Nanobody designs against a Pseudomonadota anti-sigma factor antagonist

The target, anti-sigma factor antagonist: MSIIATTKNGVFIAMPDGRLDTNTSPEAEQLIMAAIENGENKIVIDFSKTDYISSSGLRVILKTAKVLKPKNGKAALCNTNKQIHEVLEISGFLGVLKSFDSLDEAMTFVNS

The starting nanobody, numbered sequentially rather than by an antibody scheme: EVQLVESGGGLVQAGGSLRLSCVASGISRSLELFAWYRQPPGNERDWVATILDDDTMYADSVKGRFTVSRDNAKNTLYLQMNSLEPEDTATYYCWDIDRRIWGQGTLVTVSS

Folding the sequences together gives this model.
Amino acid sequence: MSIIATTKNGVFIAMPDGRLDTNTSPEAEQLIMAAIENGENKIVIDFSKTDYISSSGLRVILKTAKVLKPKNGKAALCNTNKQIHEVLEISGFLGVLKSFDSLDEAMTFVNS
Amino acid sequence: EVQLVESGGGLVQAGGSLRLSCVASGISRSLELFAWYRQPPGNERDWVATILDDDTMYADSVKGRFTVSRDNAKNTLYLQMNSLEPEDTATYYCWDIDRRIWGQGTLVTVSS
């Protein structure tokens, strides 16, 4: 099990467990893209159980945001640890995507 | 060992253009996830742009003026800088995000 997904209050929540890297990103991408194809347009990626992200994981995040844009959907990140937050900051992702300290804040944002 | 070497900096008048290059040596892989940063004199490094595969992201301060690109056959990243302003004066660094390697930088000075 490399990712858990659930829907709560109209929001699709994907929670990668352990690593979001070359080995686990294909499953995460497929899960999120299938949700969007089925009509989900409010996506939160919850990093509360995620220890590590690679460029492959960053690609999943970017694709999610790009696919949602023409559908007027929203994506947000939450619960990043220090290392993941630094990777997002250094790579410039925090300049184009919102990241929140809690799931509740992220859900409020994508529902706004 | 992998090294990043920036070049193309120099003195340019406001409104002018420069193209910076970042050559990655000692690498056998395609360029996947790279960023351009800049450090104005006496200040901290600021994010400028990121390239992840075919996708690019830009800081608001450079959108529409700067373009990042790559040539994988030459292991080279480019930063095309147009409509330069005195505020763009900085040492420009390329950054390999996955390998956590910085180049030594190339100085760009924009005079008014």

All structures and binding outcomes here are computed predictions, untested by experiment.

1. Binder L52 rests against target L58, R59 and L62, and binder D98 hydrogen-bonds to target S55. Do L52V and D98E make a better or a worse binder? Neither; predicted binding stays comparable. V52 trades target L58 for F93, and E98 finds no steady partner. Gains and losses may cancel, and the starting design remains the reference.

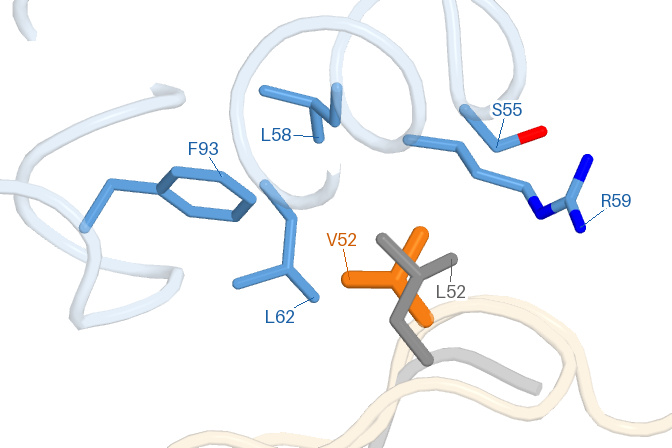
L52V beside target S55, L58, R59, L62 and F93, with the old side chain gray, the new orange and the target blue. Each close-up shows one of several predicted models, with close polar atoms joined by dashes; the discussion ignores those that don't recur across predictions.

2. Binder D53 forms a salt bridge with target R59. Is binding preserved, improved or reduced following D53Y? Improved, the prediction says. Y53 hydrogen-bonds to target S55 and S56 and lies against S55 and R59. A longer, neutral polar side chain seems worth more here than the charge pair. This becomes the reference.

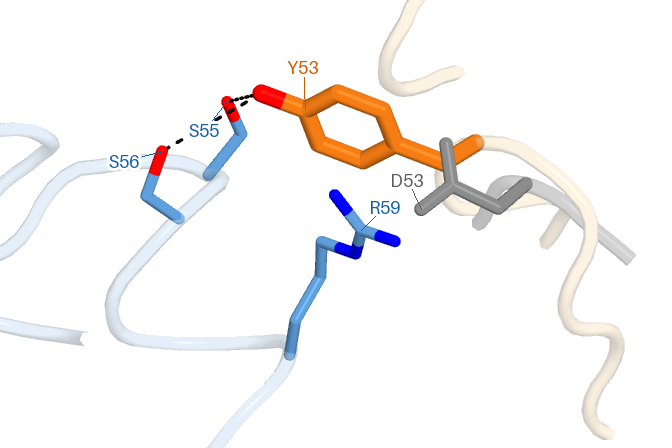
D53Y with target S55, S56 and R59.

3. Binder T50 hydrogen-bonds to the backbone of target S91. Does T50I make a better binder? No, it is predicted to be far worse, with no reliable placement on the target. Isoleucine lacks the hydroxyl, which probably anchors this spot.

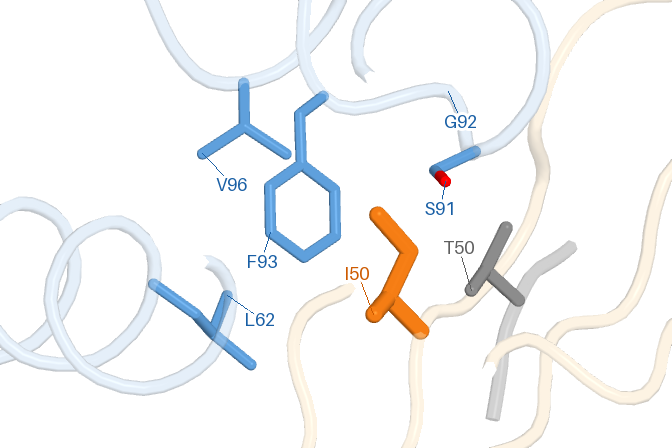
T50I near target S91, G92 and F93.

4. Binder L52 touches target S55, L58, R59, L62 and F93, while binder Y53 hydrogen-bonds to target S55 and S56. What's the verdict on L52Y with Y53F? Strongly unfavourable in the model, which yields no trustworthy complex. Crowding at 52 or the missing hydroxyl at 53 could be responsible.

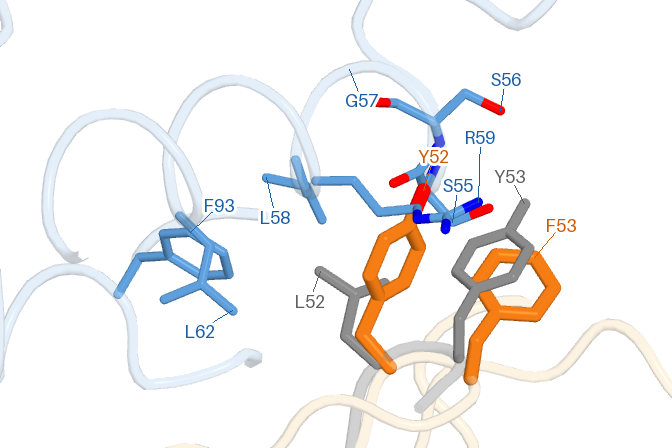
L52Y and Y53F laid onto the earlier pose, near target S55, S56, L58 and R59.

5. Binder Y53 spans target S55, S56 and R59, and the backbone of binder T56 bonds to target K66. Do Y53S and T56S give a better or a worse binder? A worse one, by prediction. The backbone bond survives, but the serine at 53 engages only target R59 and may be too short to cover much surface.

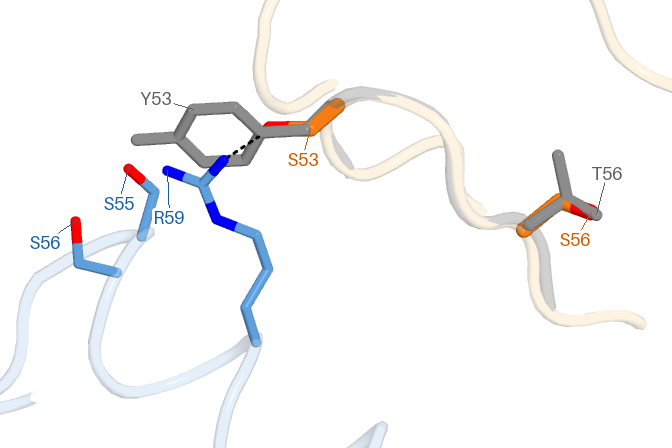
Y53S and T56S with target S55, S56 and R59.

6. Binder Y58 grazes target V96, and binder I97 sits against target I90 and S91. Is binding preserved, improved or reduced after Y58F and I97L? Computed binding is reduced. F58 has no lasting contact, and L97 moves to target V87. Leucine's different branching may fit less well, though the swaps are not separated.

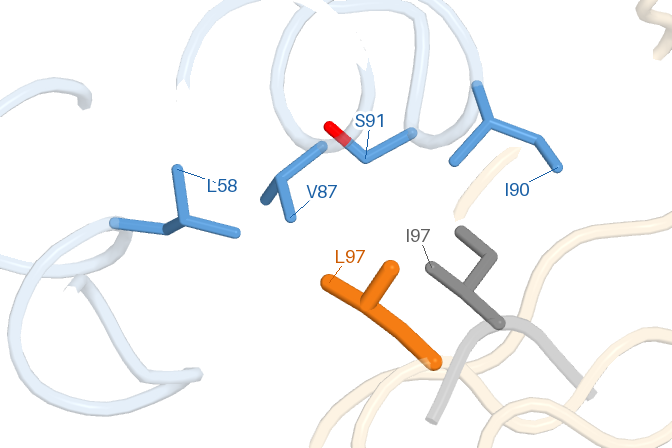
I97L among target L58, V87, I90 and S91.

7. Binder L33 touches target S55, and binder Y53 bonds to target S55 and S56. Do L33F and Y53Q make a better binder? Yes, they are predicted to. F33 stays by target S55, and Q53 hydrogen-bonds to target R59. The binder shifts, letting its framework R45 form salt bridges with target E86 and E89, which may explain the gain. Both swaps enter the reference.

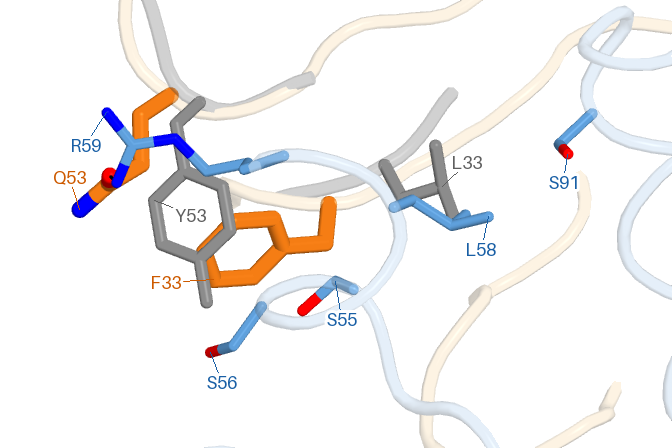
Y53Q and L33F with target S55, S56, L58, R59 and S91.

8. Binder I97 now contacts target S55 and L58. What's the verdict on I97S? Unfavourable, with much weaker predicted binding. S97 only brushes target S91, the pose moves, and binder R45 loses its salt bridges. Serine probably leaves a hydrophobic space unfilled.

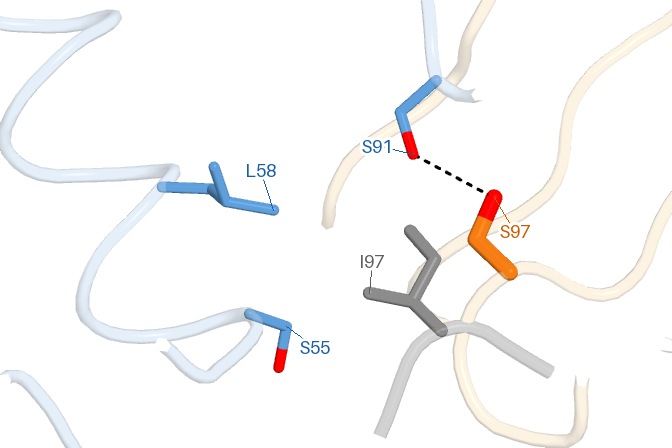
I97S near target S55, L58 and S91.

9. Binder L52 meets target L58, R59 and F93, and binder W95 covers target V87 and I90. Is the binder better or worse with L52Q and W95M? Far worse, as modelled. In a shifted pose, Q52 bonds to the target S55 backbone but leaves L58 and F93, while M95 keeps only target I90. Both swaps give up nonpolar contact, the likely cost.

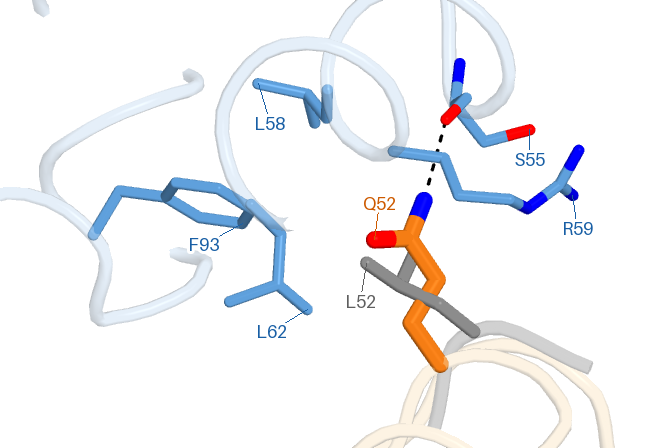
L52Q with target S55, L58, R59, L62 and F93.

10. Binder L52 lies by target L58, R59 and F93, and binder M57 by target L62, F93 and V96. Do L52K and M57L preserve, improve or reduce binding? They sharply reduce predicted binding, and no dependable pose emerges. Lysine would put positive charge among hydrophobic residues and beside target R59, though M57L may also contribute.

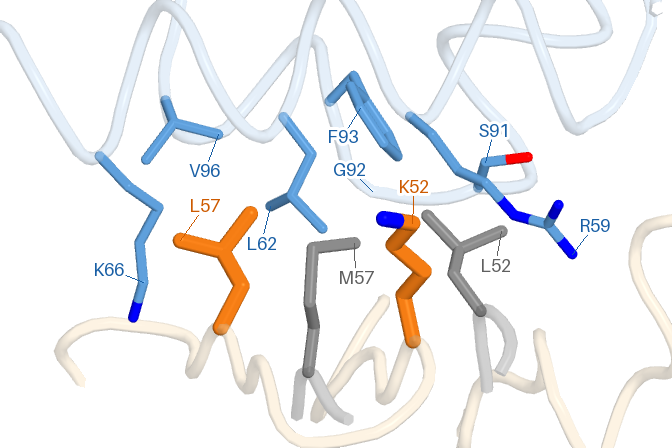
L52K and M57L near target R59, L62, F93 and V96.

11. Binder A35 lightly touches target I90 and S91, and binder T50 bonds to the target S91 backbone. Do A35I and T50V make a better binder? No, the prediction is far worse. I35 presses against target S91, V50 cannot make the hydrogen bond, and binder R45 loses its salt bridges. As in design 3, the absent hydroxyl is a suspect, but so is added bulk at 35.

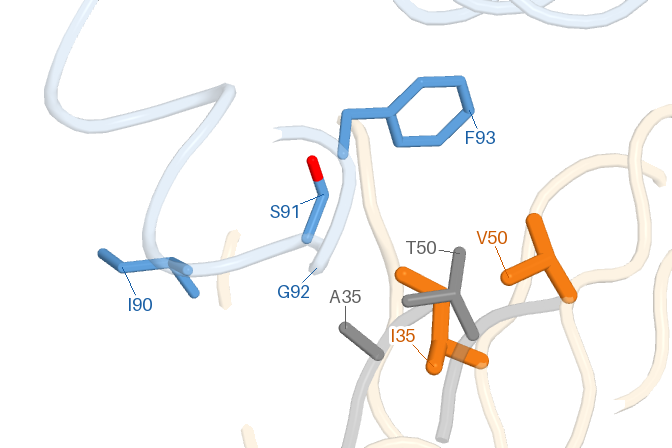
T50V and A35I with target I90, S91, G92 and F93.

12. Binder F33 touches target S55, to which binder D98 hydrogen-bonds. What's the verdict on F33L with D98W? Favourable: predicted binding improves. The pose shifts, and the restored L33 meets target S91. W98 keeps a hydrogen bond to target S55 while covering S54, L58 and V87, which plausibly outweighs the loss of binder R45's salt bridges. This is the new reference.

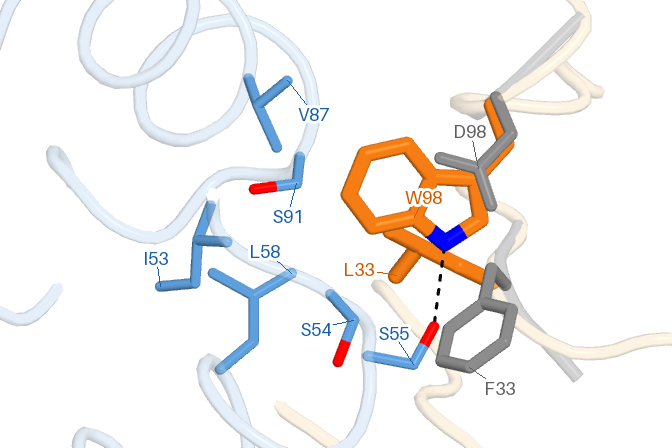
D98W and F33L, with the old binder laid onto the new pose, near target S54, S55, L58, V87 and S91.

13. Binder W98 contacts target S54, S55, L58 and V87. Does W98M give a better or a worse binder? A much worse one, the model says. M98 retains only target V87. Hydrophobicity alone seems insufficient without tryptophan's broad ring and hydrogen-bond donor.

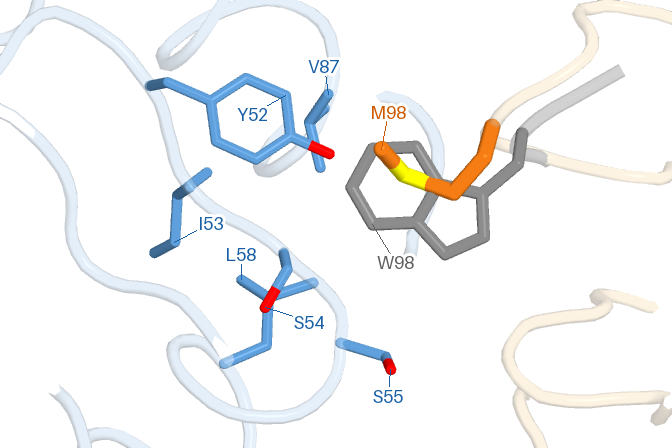
W98M with target S54, S55, L58 and V87.

14. Binder T56 scarcely reaches target K66. Is binding preserved, improved or reduced by T56S? Preserved, by prediction. The serine's backbone bonds to target K66, and binder D55 switches its salt bridge from target R59 to K66. The methyl group seems dispensable, pointing to Y53S as the likelier problem in design 5. The reference keeps T56.

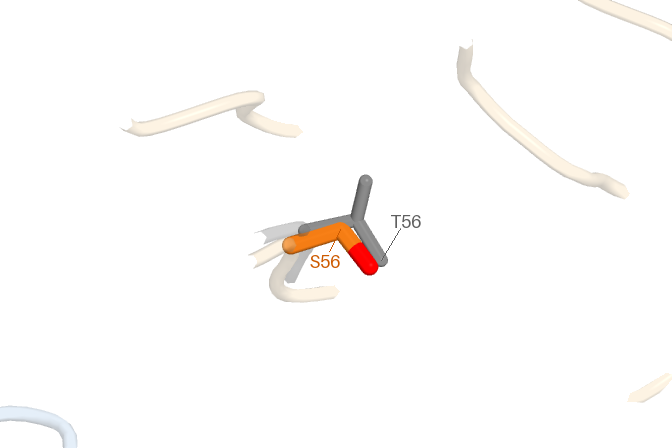
T56S, with no target residue close enough to draw.

15. Binder A35 skims target I90, while binder R100 lies against target I90 and forms a salt bridge with E86. Do A35Y and R100Y make a better binder? No, a far worse one is predicted, without a credible docking position. Tyrosine may not fit at 35, and at 100 it removes the charge pair.

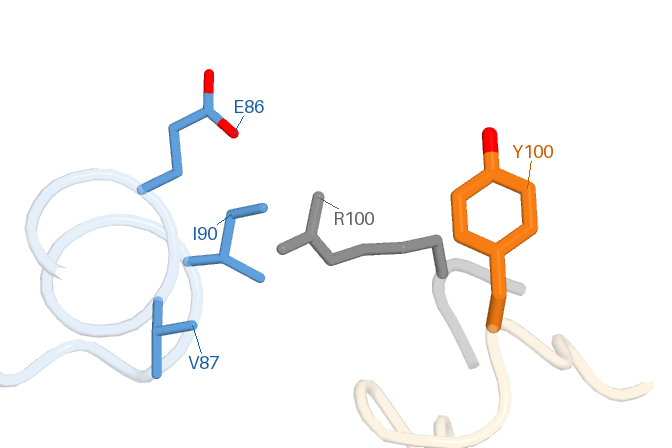
R100Y near target E86, V87 and I90.

16. Binder D55 pairs with target R59 and touches L62, and binder M57 rests on target L62, F93 and V96. What's the verdict on D55S with M57E? Unfavourable, with weaker computed binding. The new serine only grazes target K66. E57 keeps methionine's neighbours and gains a salt bridge to target K66, but this may not repay losing the R59 pair and placing charge on a hydrophobic patch.

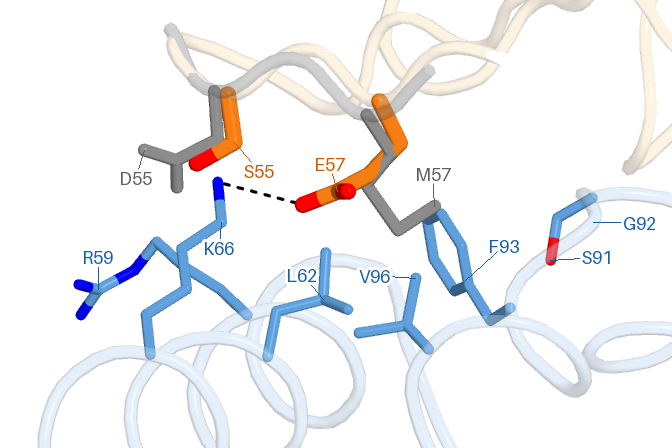
M57E and D55S near target R59, L62, K66, F93 and V96.

17. Binder L33 contacts target S91, and binder R100 contacts target E86 and I90. Do L33E and R100W leave the binder better or worse? Far worse, in the prediction. E33 moves to target S55, which binder E32 no longer engages. W100 keeps both neighbours but loses the salt bridge. Either that loss or the adjacent negative charges at 32 and 33 could be the cause.

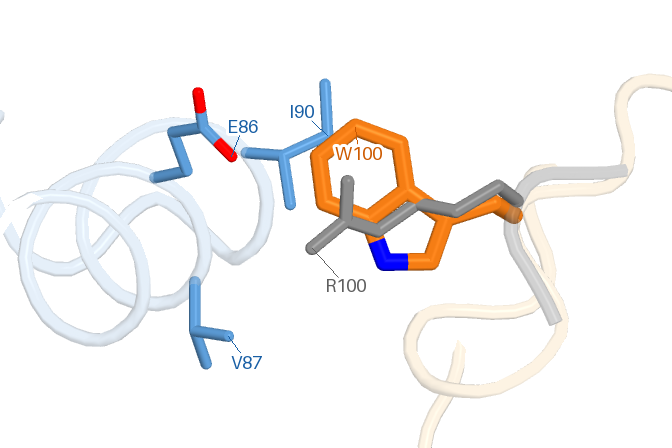
R100W with target E86, V87 and I90.

18. Binder Y58 has only slight contact with target V96. Is binding preserved, improved or reduced following Y58E? It is predicted to be preserved, and the reference stands. E58 has no steady partner, so this position looks peripheral. That makes I97L the likelier cause of the decline in design 6.

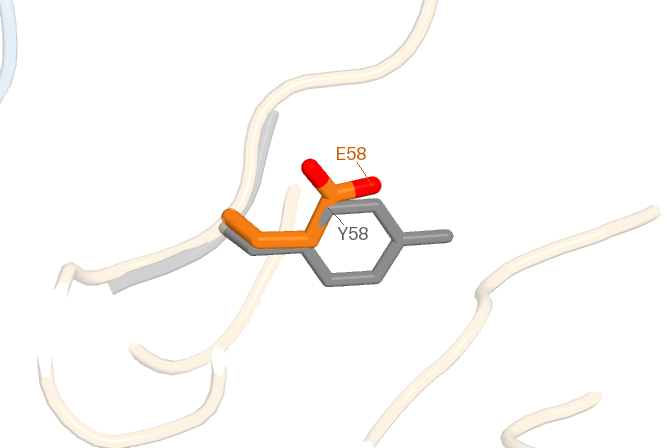
Y58E, with no target residue near enough to show.

19. Binder L52 nestles among target S55, L58, R59 and F93. Does L52S make a better binder? No, modelled binding is far worse, and the complex cannot be placed with confidence. Serine is probably too small and polar for a site that tolerated valine in design 1.

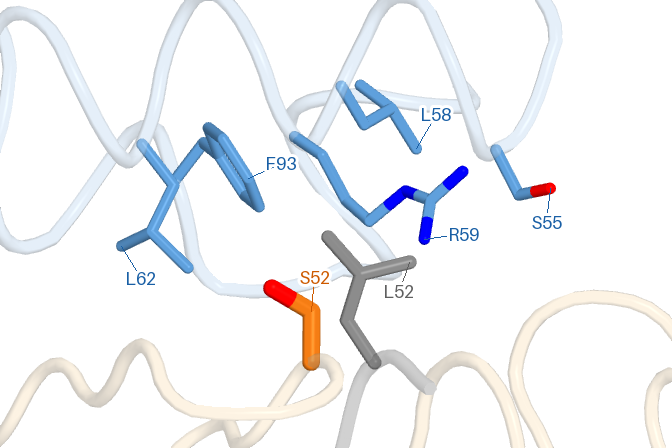
L52S near target S55, L58, R59, L62 and F93.

The best overall is design 12, which carries D53Q and D98W and is predicted to bind far better than the start: EVQLVESGGGLVQAGGSLRLSCVASGISRSLELFAWYRQPPGNERDWVATILQDDTMYADSVKGRFTVSRDNAKNTLYLQMNSLEPEDTATYYCWDIWRRIWGQGTLVTVSS

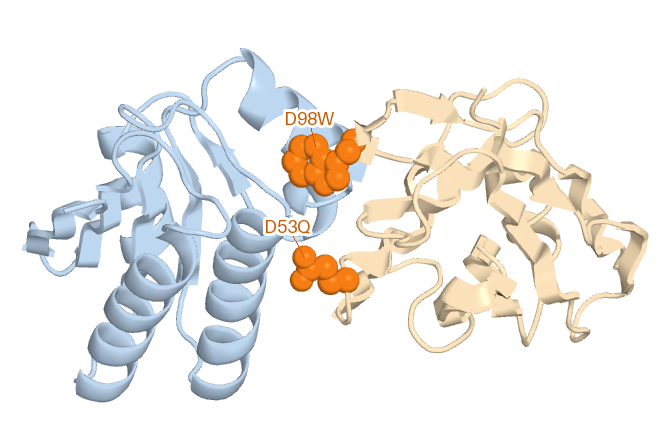
The final complex, target pale blue and binder pale orange, with side chains that differ from the start as orange spheres.

The predictions favor a binder that covers the target's hydrophobic surface with well-fitted side chains. Binder position 52 suits leucine, or perhaps valine, against target L58 and F93. Position 97 suits isoleucine by target I90 and S91, and 98 suits tryptophan across target S54, L58 and V87. Binder L33 and M57 add nonpolar contact, though neither was changed alone.

Among polar contacts, the predictions favor a hydroxyl at binder 50 for the target S91 backbone, and a long, neutral hydrogen-bonding residue at 53 near target R59. Binder D55 and R100 pair with target R59 and E86 and appear worth keeping, while 56 and 58 tolerate the single swaps tried.

The predictions argue against serine at 52 or 97, methionine at 98 and losing the hydroxyl at 50. On the weaker evidence of paired swaps, they also discourage bulk at 35, aromatic or long polar residues at 52, and negative charge at 33 or 57.